Shaping a minibinder against a transposase domain

A tyrosine on one of the target's helices marks the site considered here, and beside it runs a β-strand whose backbone can pair with a strand from another protein. The target is a transposase IS200-like domain-containing protein from Leptotrichiaceae, and the sequence may be just one domain of it. The structures are computed, and every verdict rests on a predicted interface score, with no affinity measured.

Target sequence: MFKEYNHSAFSLHYELVLVTKNKTPIFNEDIVNFGVEIFKNISVSYQVNLTGIHFEATHMHFKFEAYPTTNLYKFINAYKSASSRKIKNYYPEVRDKLSGTAMWEANYFLITTGVSSNDIVLHYIEEYIKCDEIHHEHTENCIGE

Starting binder, 63 residues: SEEEAQELAEEIAEAALEVEEESRETGEPVYAVWIPGDDGPPESRVKTTDEEEVRRLVREFLQ

In silico complex, binder last:
């Protein structure tokens, strides 16, 4: 049973991991930025707010907020479909690597997270940025930006 | 099927609401993890307060 949300936004928090078909190495910064713009564009129709991204050659991570009434399954499938089509059309090298298959694996990893206040959300974002620097390198000091 | 997909979407949203409420009630983080597919049952469903467990599950998924 969903809660009614009439007077204040109640944001639910998610992390999504999408993996390329057969772990085909596709992403670089240019292709990622193209895919992120598609994510943002579709997000408008689903009341989704992108709050963070991370990528490797074979997968993308999205951090985002949505209302409880957002149909996440429909949103994610819309993104998978649109990004697969548009990226293959705009980047022939991606199309060649995929040999006519869809871009994404069917399964995806979805995390719902709980927060107790807006301060926790802001604190989590700040720590994610700083601690992400730790996970990238053996130099583990967080660097303020 | 489309009906099964819609039911899964509602189940995930309901779990997200429960996670949010539980986290607020206890003051501790709570996470729910799903691995949905095109039309099969989710491969994994886990509810935990242990962020390290969630990161291990992500690493296993990516292997």
């Amino acid at each position: 049973m969903f809660k009614e949300y009439n007077h204040s936004a109640f944001s639910l928090h998610y992390e999504l991991v999408l993996v390329t078909k057969n772990k085909t190495p596709i992403f670089n910064e240019d292709i990622v930025n193209f895919g992120v713009e598609i994510f943002k564009n579709i997000s408008v129709s689903y009341q989704v707010n992108l709050t963070g991204i991370h990528f490797e050659a074979t997968h993308m991570h999205f951090k985002f907020e949505a209302y409880p009434t957002t149909n996440l399954y429909k949103f994610i499938n819309a993104y998978k479909s649109a990004s697969s089509r548009k990226i293959k059309n705009y980047y022939p090298e991606v199309r060649d690597k995929l040999s006519g298959t869809a871009m994404w694996e069917a399964n995806y990893f979805l995390i719902t997270t709980g927060v107790s206040s807006n301060d926790i959300v802001l604190h989590y974002i700040e720590e994610y940025i700083k601690c992400d620097e730790i996970h990238h390198e053996h130099t583990e000091n967080c660097i303020g930006e | 099927s489309e009906e099964e997909a819609q039911e899964l979407a509602e189940e995930i949203a309901e779990a997200a609401l429960e996670v949010e409420e539980e986290s607020r009630e206890t003051g501790e983080p709570v996470y729910a993890v799903w691995i949905p597919g095109d039309d099969g049952p989710p491969e994994s469903r886990v509810k935990t307060t242990d962020e390290e467990e969630v990161r291990r599950l992500v690493r296993e998924f990516l292997q």

The binder's first helix runs from that tyrosine, the target's Y73, toward the target's G114. Its first strand pairs with the target's Y108, L110 and T112, and its second helix covers the target's F109 and I111. Each design is made from the current lead, initially the starting binder, and compared with it. Mutated residues always belong to the binder, and the residues they touch belong to the target.

Q63E changes the binder's last residue, whose backbone hydrogen-bonds to the target's K23. The ranking is essentially unchanged, and the starting binder remains the current lead. Glutamate keeps the same bond, as expected for a contact that does not use the side chain.

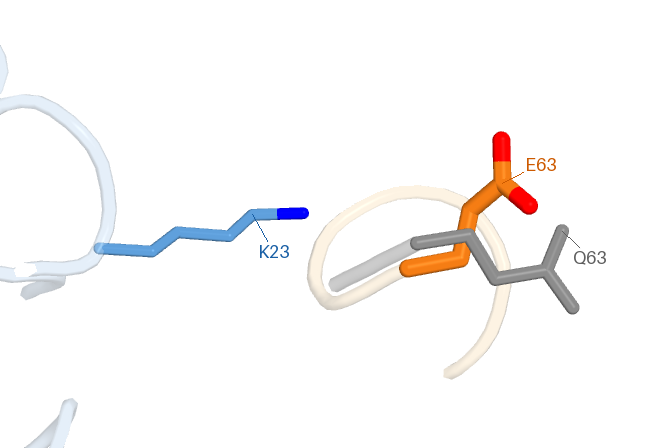
Q63E beside the target's K23, with the old side chain gray, the new one orange and target residues blue. Only one of the repeated predictions is pictured each time, with dashes for its possible hydrogen bonds; the text goes by what most predictions agree on, which may be fewer bonds.

L17A shortens a first-helix leucine that rests against the target's F2, Y5, F10, L12 and P68. This design is level with the current lead and is not adopted. Alanine only grazes L12, so the leucine's broad contact apparently contributes less than its extent suggests.

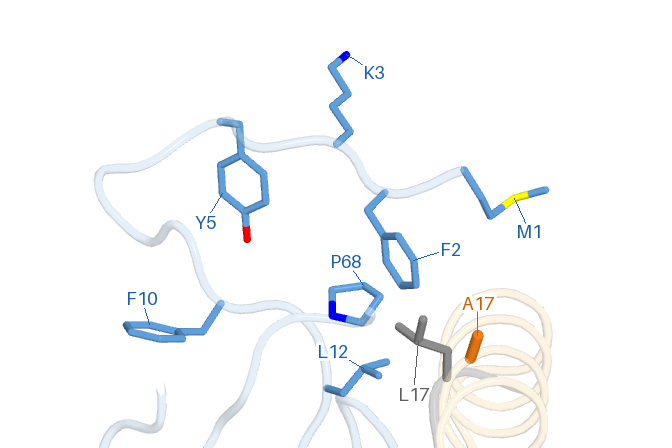
L17A with target residues including F2, Y5, F10, L12 and P68.

In the second strand, E43D shortens a glutamate that hydrogen-bonds to the target's N107. The score hardly moves, and glutamate stays. Aspartate makes no lasting target contact, which suggests that this bond is dispensable.

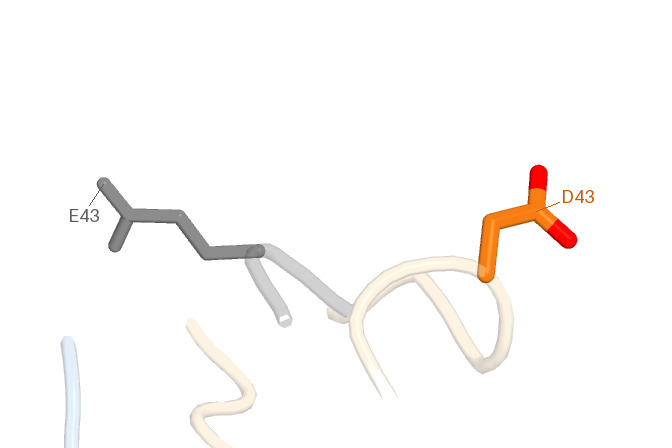
E43D, with no target residue near enough to be drawn.

L17F, E21I and I35T come together. L17 lies against the patch around the target's L12, E21 in the same helix has no regular partner, and I35 in the first strand touches the target's F109. The design ranks far lower and is discarded. No reliable pose emerges. Phenylalanine might crowd the patch, or threonine might weaken nonpolar packing, but the three effects cannot be separated.

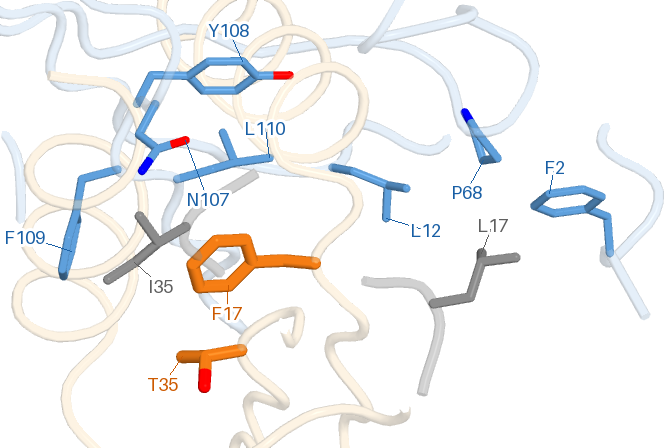
L17F and I35T, overlaid on the earlier design's pose, with target residues including F2, L12, P68 and F109.

P36I replaces the proline ending the first strand, which touches the target's Y108 and hydrogen-bonds to its backbone. The result is superior by the score and becomes the current lead. Isoleucine keeps those contacts and also reaches Y73 and L110. A branched hydrocarbon plausibly fills the space among these side chains better, and it also suits a strand better than proline does.

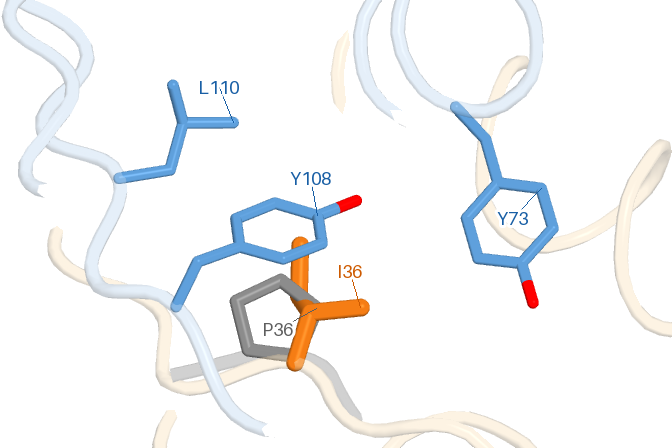
P36I among the target's Y73, Y108 and L110.

The next design combines R24W, Y31Q and I36V. R24 in the first helix touches the target's V115, Y31 in the first strand covers I111, T113 and I120, and I36 meets Y73, Y108 and L110. It is much inferior by the score and is dropped. Tryptophan still touches V115, but glutamine retains only I111 and valine misses L110. The backbone bond from the binder's V30 to the target's G114 also disappears. Thinner packing along the strand may be responsible, though no single mutation can be blamed.

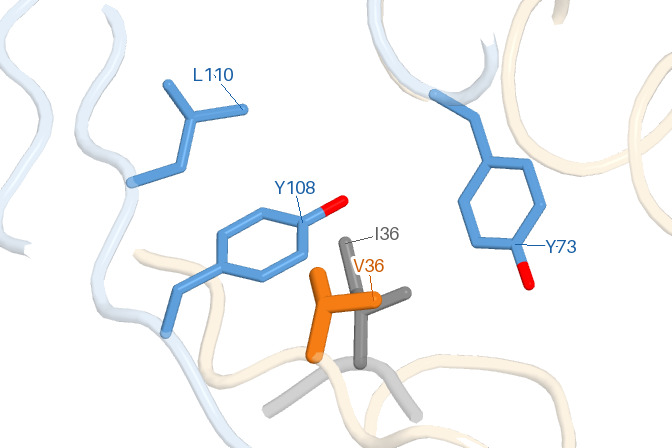
I36V with the target's Y73, Y108 and L110.

E20Q removes the charge from a first-helix glutamate lying against the target's V115. This design ranks higher and takes over as the current lead. Glutamine touches G114 instead, while a few contacts elsewhere lapse, including that between the binder's I36 and the target's L110. The contacts do not explain the gain, although a neutral amide may be easier to shield from water than a carboxylate.

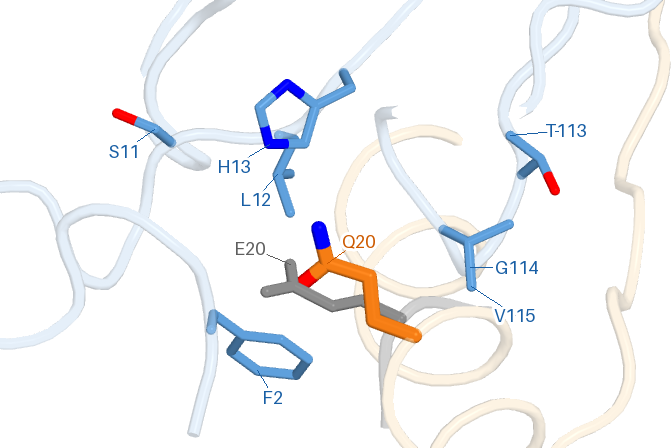
E20Q near target residues including L12, T113, G114 and V115.

I36K puts a lysine in place of the isoleucine that now touches the target's Y73 and Y108. The ranking falls steeply, so isoleucine stays. Lysine preserves the contacts with Y108 but loses Y73, and the binder's D38 loses its backbone bond to that tyrosine too. A flexible, charged side chain seems a poor match for this aromatic surface.

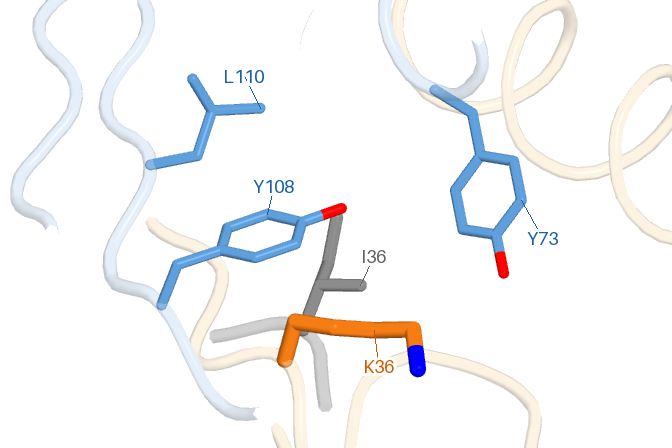
I36K with the target's Y73, Y108 and L110.

V19G and G37L are tried as a pair. V19 in the first helix rests on the target's T113, while G37, in the loop after the first strand, only brushes Y73, A106 and N107. The pair ranks much lower and is set aside. Leucine gains contact with A106 and N107, but the new glycine leaves T113 and scarcely reaches G114. Lost packing, a looser helix or a strained loop could each contribute.

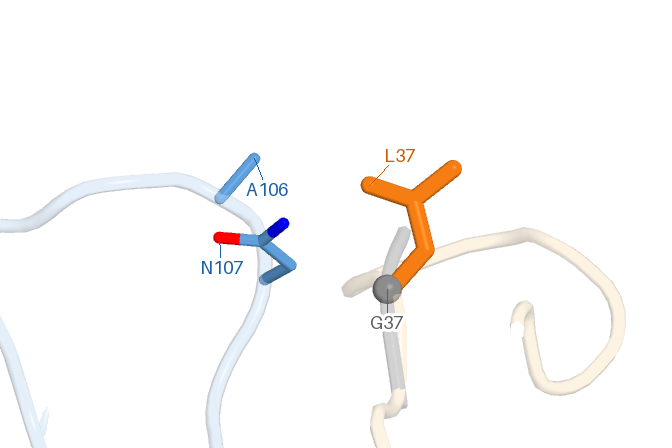
G37L beside the target's A106 and N107.

V19L alone enlarges the binder's valine over the target's T113. By the score it is far inferior, and valine stays. Leucine meets T112 instead, and the binder's Y31 loses the target's I111. Since both side chains are nonpolar, shape appears to matter here.

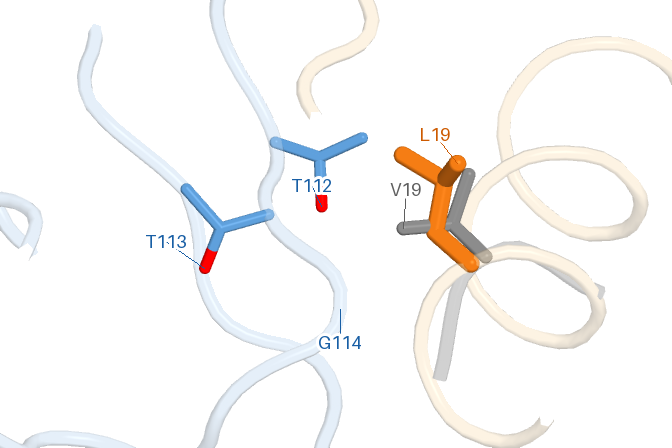
V19L with the target's T112, T113 and G114.

W34F, G37S and V58L share a design. W34 in the first strand pairs with the backbone of the target's L110 and touches L110 and T112, G37 skims the surface near A106, and V58 in the second helix rests on F109. The design ranks about the same and is not kept. Phenylalanine retains the backbone bond without the side-chain packing, serine remains marginal, and leucine still covers F109. These mutations seem tolerated together, although their effects could cancel.

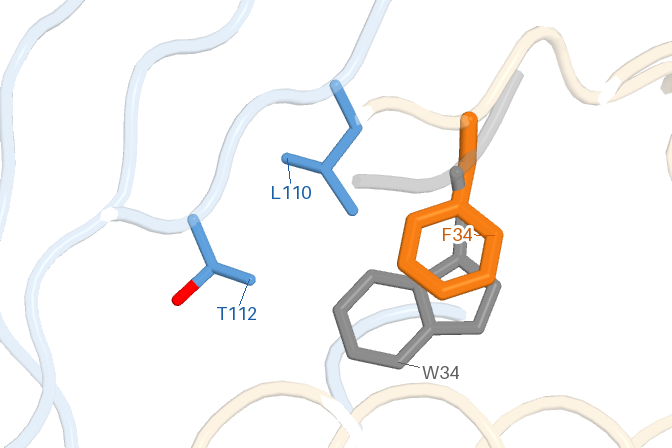
W34F beside the target's L110 and T112.

V19T gives the binder's valine over the target's T113 a hydroxyl in place of a methyl. This design ranks far below the current lead, which stands. Threonine makes only faint contact with T112, T113 and G114. Because it is nearly valine's size, polarity is the likely problem. Taken with the leucine result, this suggests a need for both compactness and nonpolar character.

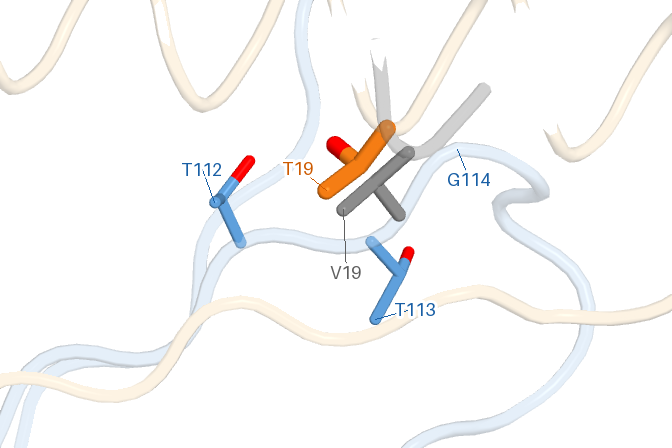
V19T with the target's T112, T113 and G114.

Q6R accompanies W34F. Q6 in the first helix hydrogen-bonds to the target's N71, and W34 lies over L110 and T112. The score shows no real difference, so neither is carried forward. Arginine hardly reaches N71, and phenylalanine again keeps just the backbone bond. Neither the glutamine's bond nor the tryptophan's bulk looks essential.

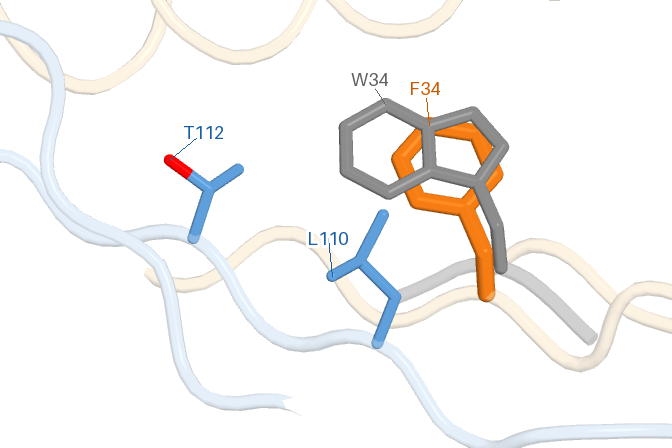
W34F, from the design containing Q6R, with the target's L110 and T112.

E2N and F61N alter opposite ends of the binder. E2 forms a salt bridge with the target's K74, and F61 in the second helix nestles among the target's V17, V19, N107, Y108 and F109. The combination is greatly inferior by the score and is discarded. N2 still hydrogen-bonds to K74, whereas N61 keeps only F109. Removing a ring from this largely nonpolar patch is the likelier cause, but the lost salt bridge may matter too.

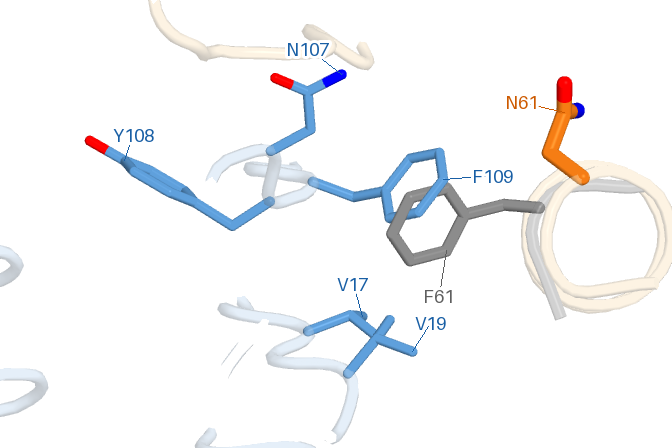
F61N with the target's V17, V19, N107, Y108 and F109.

E4V, A9G and A13S all fall in the first helix. E4 has no consistent partner, A9 touches the target's N71, and A13 touches P68. Together they rank higher, and all three enter the current lead. V4 stays clear of the target, G9 only brushes N71 and Y73, and S13 hydrogen-bonds to the backbone of P68 and T70. The binder's A5 gains a backbone bond to N71, and its Q6 switches from N71 to K74. Glycine may let the helix settle while serine's hydroxyl anchors it, but neither is tested alone.

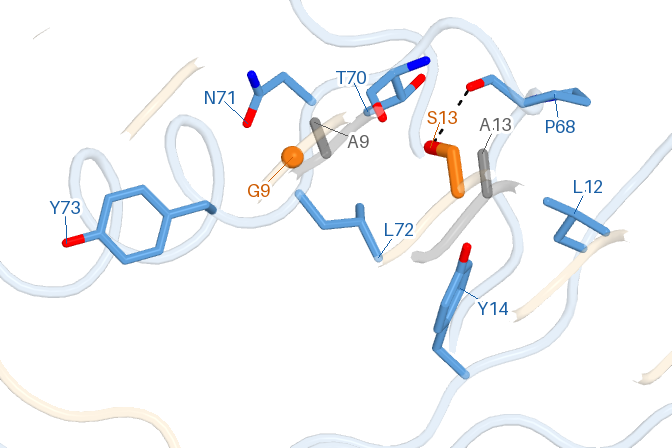
A13S and A9G near target residues including P68, T70, N71 and Y73.

A16G removes a first-helix methyl group tucked among the target's L12, Y14 and T112. The design ranks far lower, and alanine stays. The prediction yields no dependable pose. Glycine probably leaves a gap and makes the helix more flexible where it needs a snug fit.

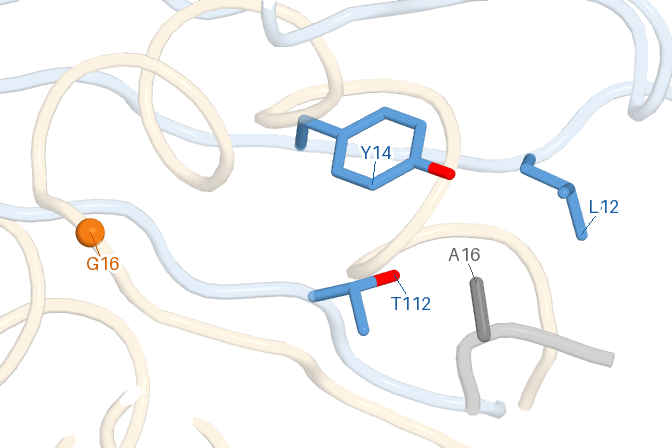
A16G, overlaid on the earlier design's pose, with the target's L12, Y14 and T112.

In the loop before the first strand, P29T replaces a proline touching the target's V115. It is neither superior nor inferior by the score, and the current lead holds. Threonine touches V115 as well, so this contact apparently does not require proline's ring.

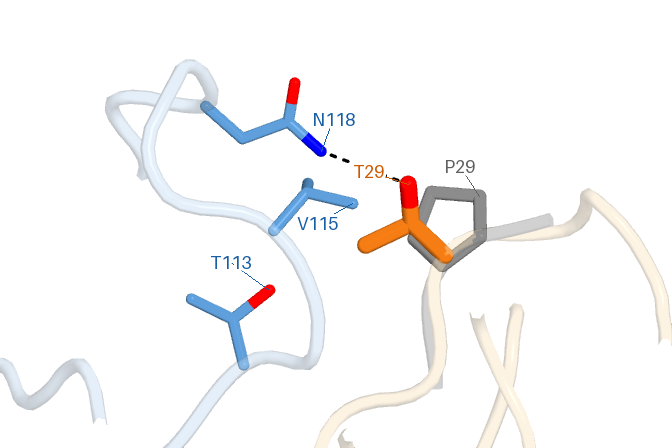
P29T near the target's T113, V115 and N118.

L8V is paired with W34F. L8 in the first helix leans on the target's Y73, and W34 covers L110 and T112. This pair is superior by the score and gives the new current lead. Valine still touches Y73, phenylalanine keeps the backbone bond, and the binder's V19 gains the target's T112. The smaller side chains may let the helix seat better. W34F appeared in two level designs, which hints at L8V or the combination, but the contacts do not settle it.

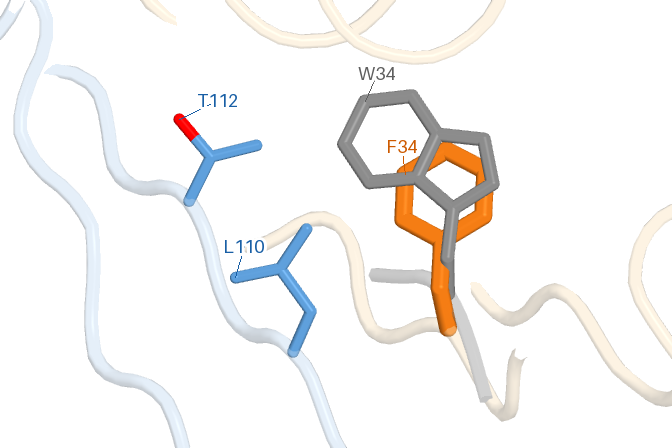
W34F, from the design containing L8V, with the target's L110 and T112.

R24I and V30T change a first-helix arginine, now without a stable partner, and a loop valine whose backbone bonds to the target's T113 and G114. The ranking stays about level, and neither is adopted. I24 makes no lasting contact and T30 only grazes the target, while the binder's Q20 gains a bond to the backbone of the target's S11 and contact with L12. These gains may offset the losses.

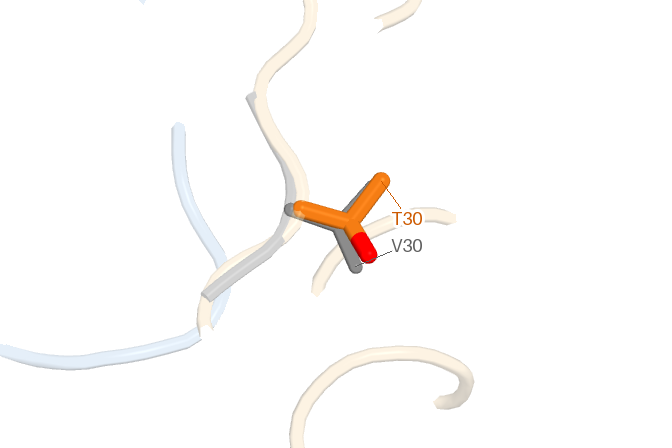
V30T, with no target residue close enough to be shown.

The best design overall is the one made by L8V and W34F, which also carries P36I, E20Q, E4V, A9G and A13S. It ranks far higher than the starting binder, and its interface is predicted with confidence.

Final binder: SEEVAQEVGEEISEAALEVQEESRETGEPVYAVFIIGDDGPPESRVKTTDEEEVRRLVREFLQ

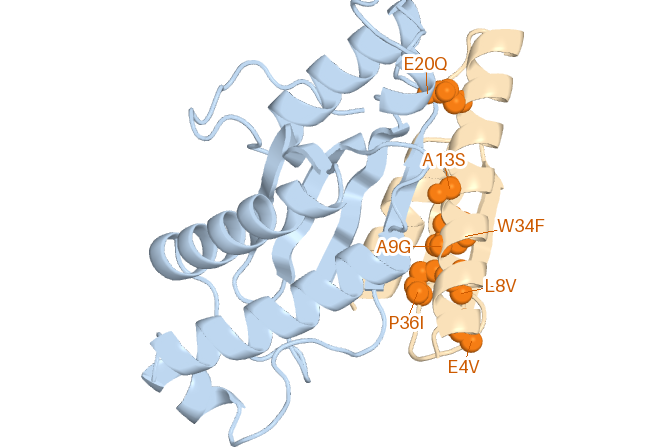
The final complex, with the target pale blue, the binder pale orange and side chains that differ from the start as orange spheres.

For this target, the predictions favor a binder whose positions 32, 34 and 36 pair with the backbone of the target's T112, L110 and Y108, with well-fitted nonpolar side chains around that strand. The clearest preferences are isoleucine at binder position 36 against the target's Y73 and Y108, alanine at 16 among L12, Y14 and T112, and valine at 19 over T112 and T113. Neutral glutamine is preferred to glutamate at 20. Evidence from combined mutations also supports keeping the aromatic F61 near the target's F109, and using small residues at 8, 9 and 13, with serine at 13 bonding to the target's backbone.

The predictions argue against lysine at binder position 36, glycine at 16, and a larger or polar residue at 19. Replacing Y31 or F61 with a polar amide is suspect, though less certainly. The conservative changes at 29, 43 and 63, and even trimming 17 to alanine, make little difference to predicted binding.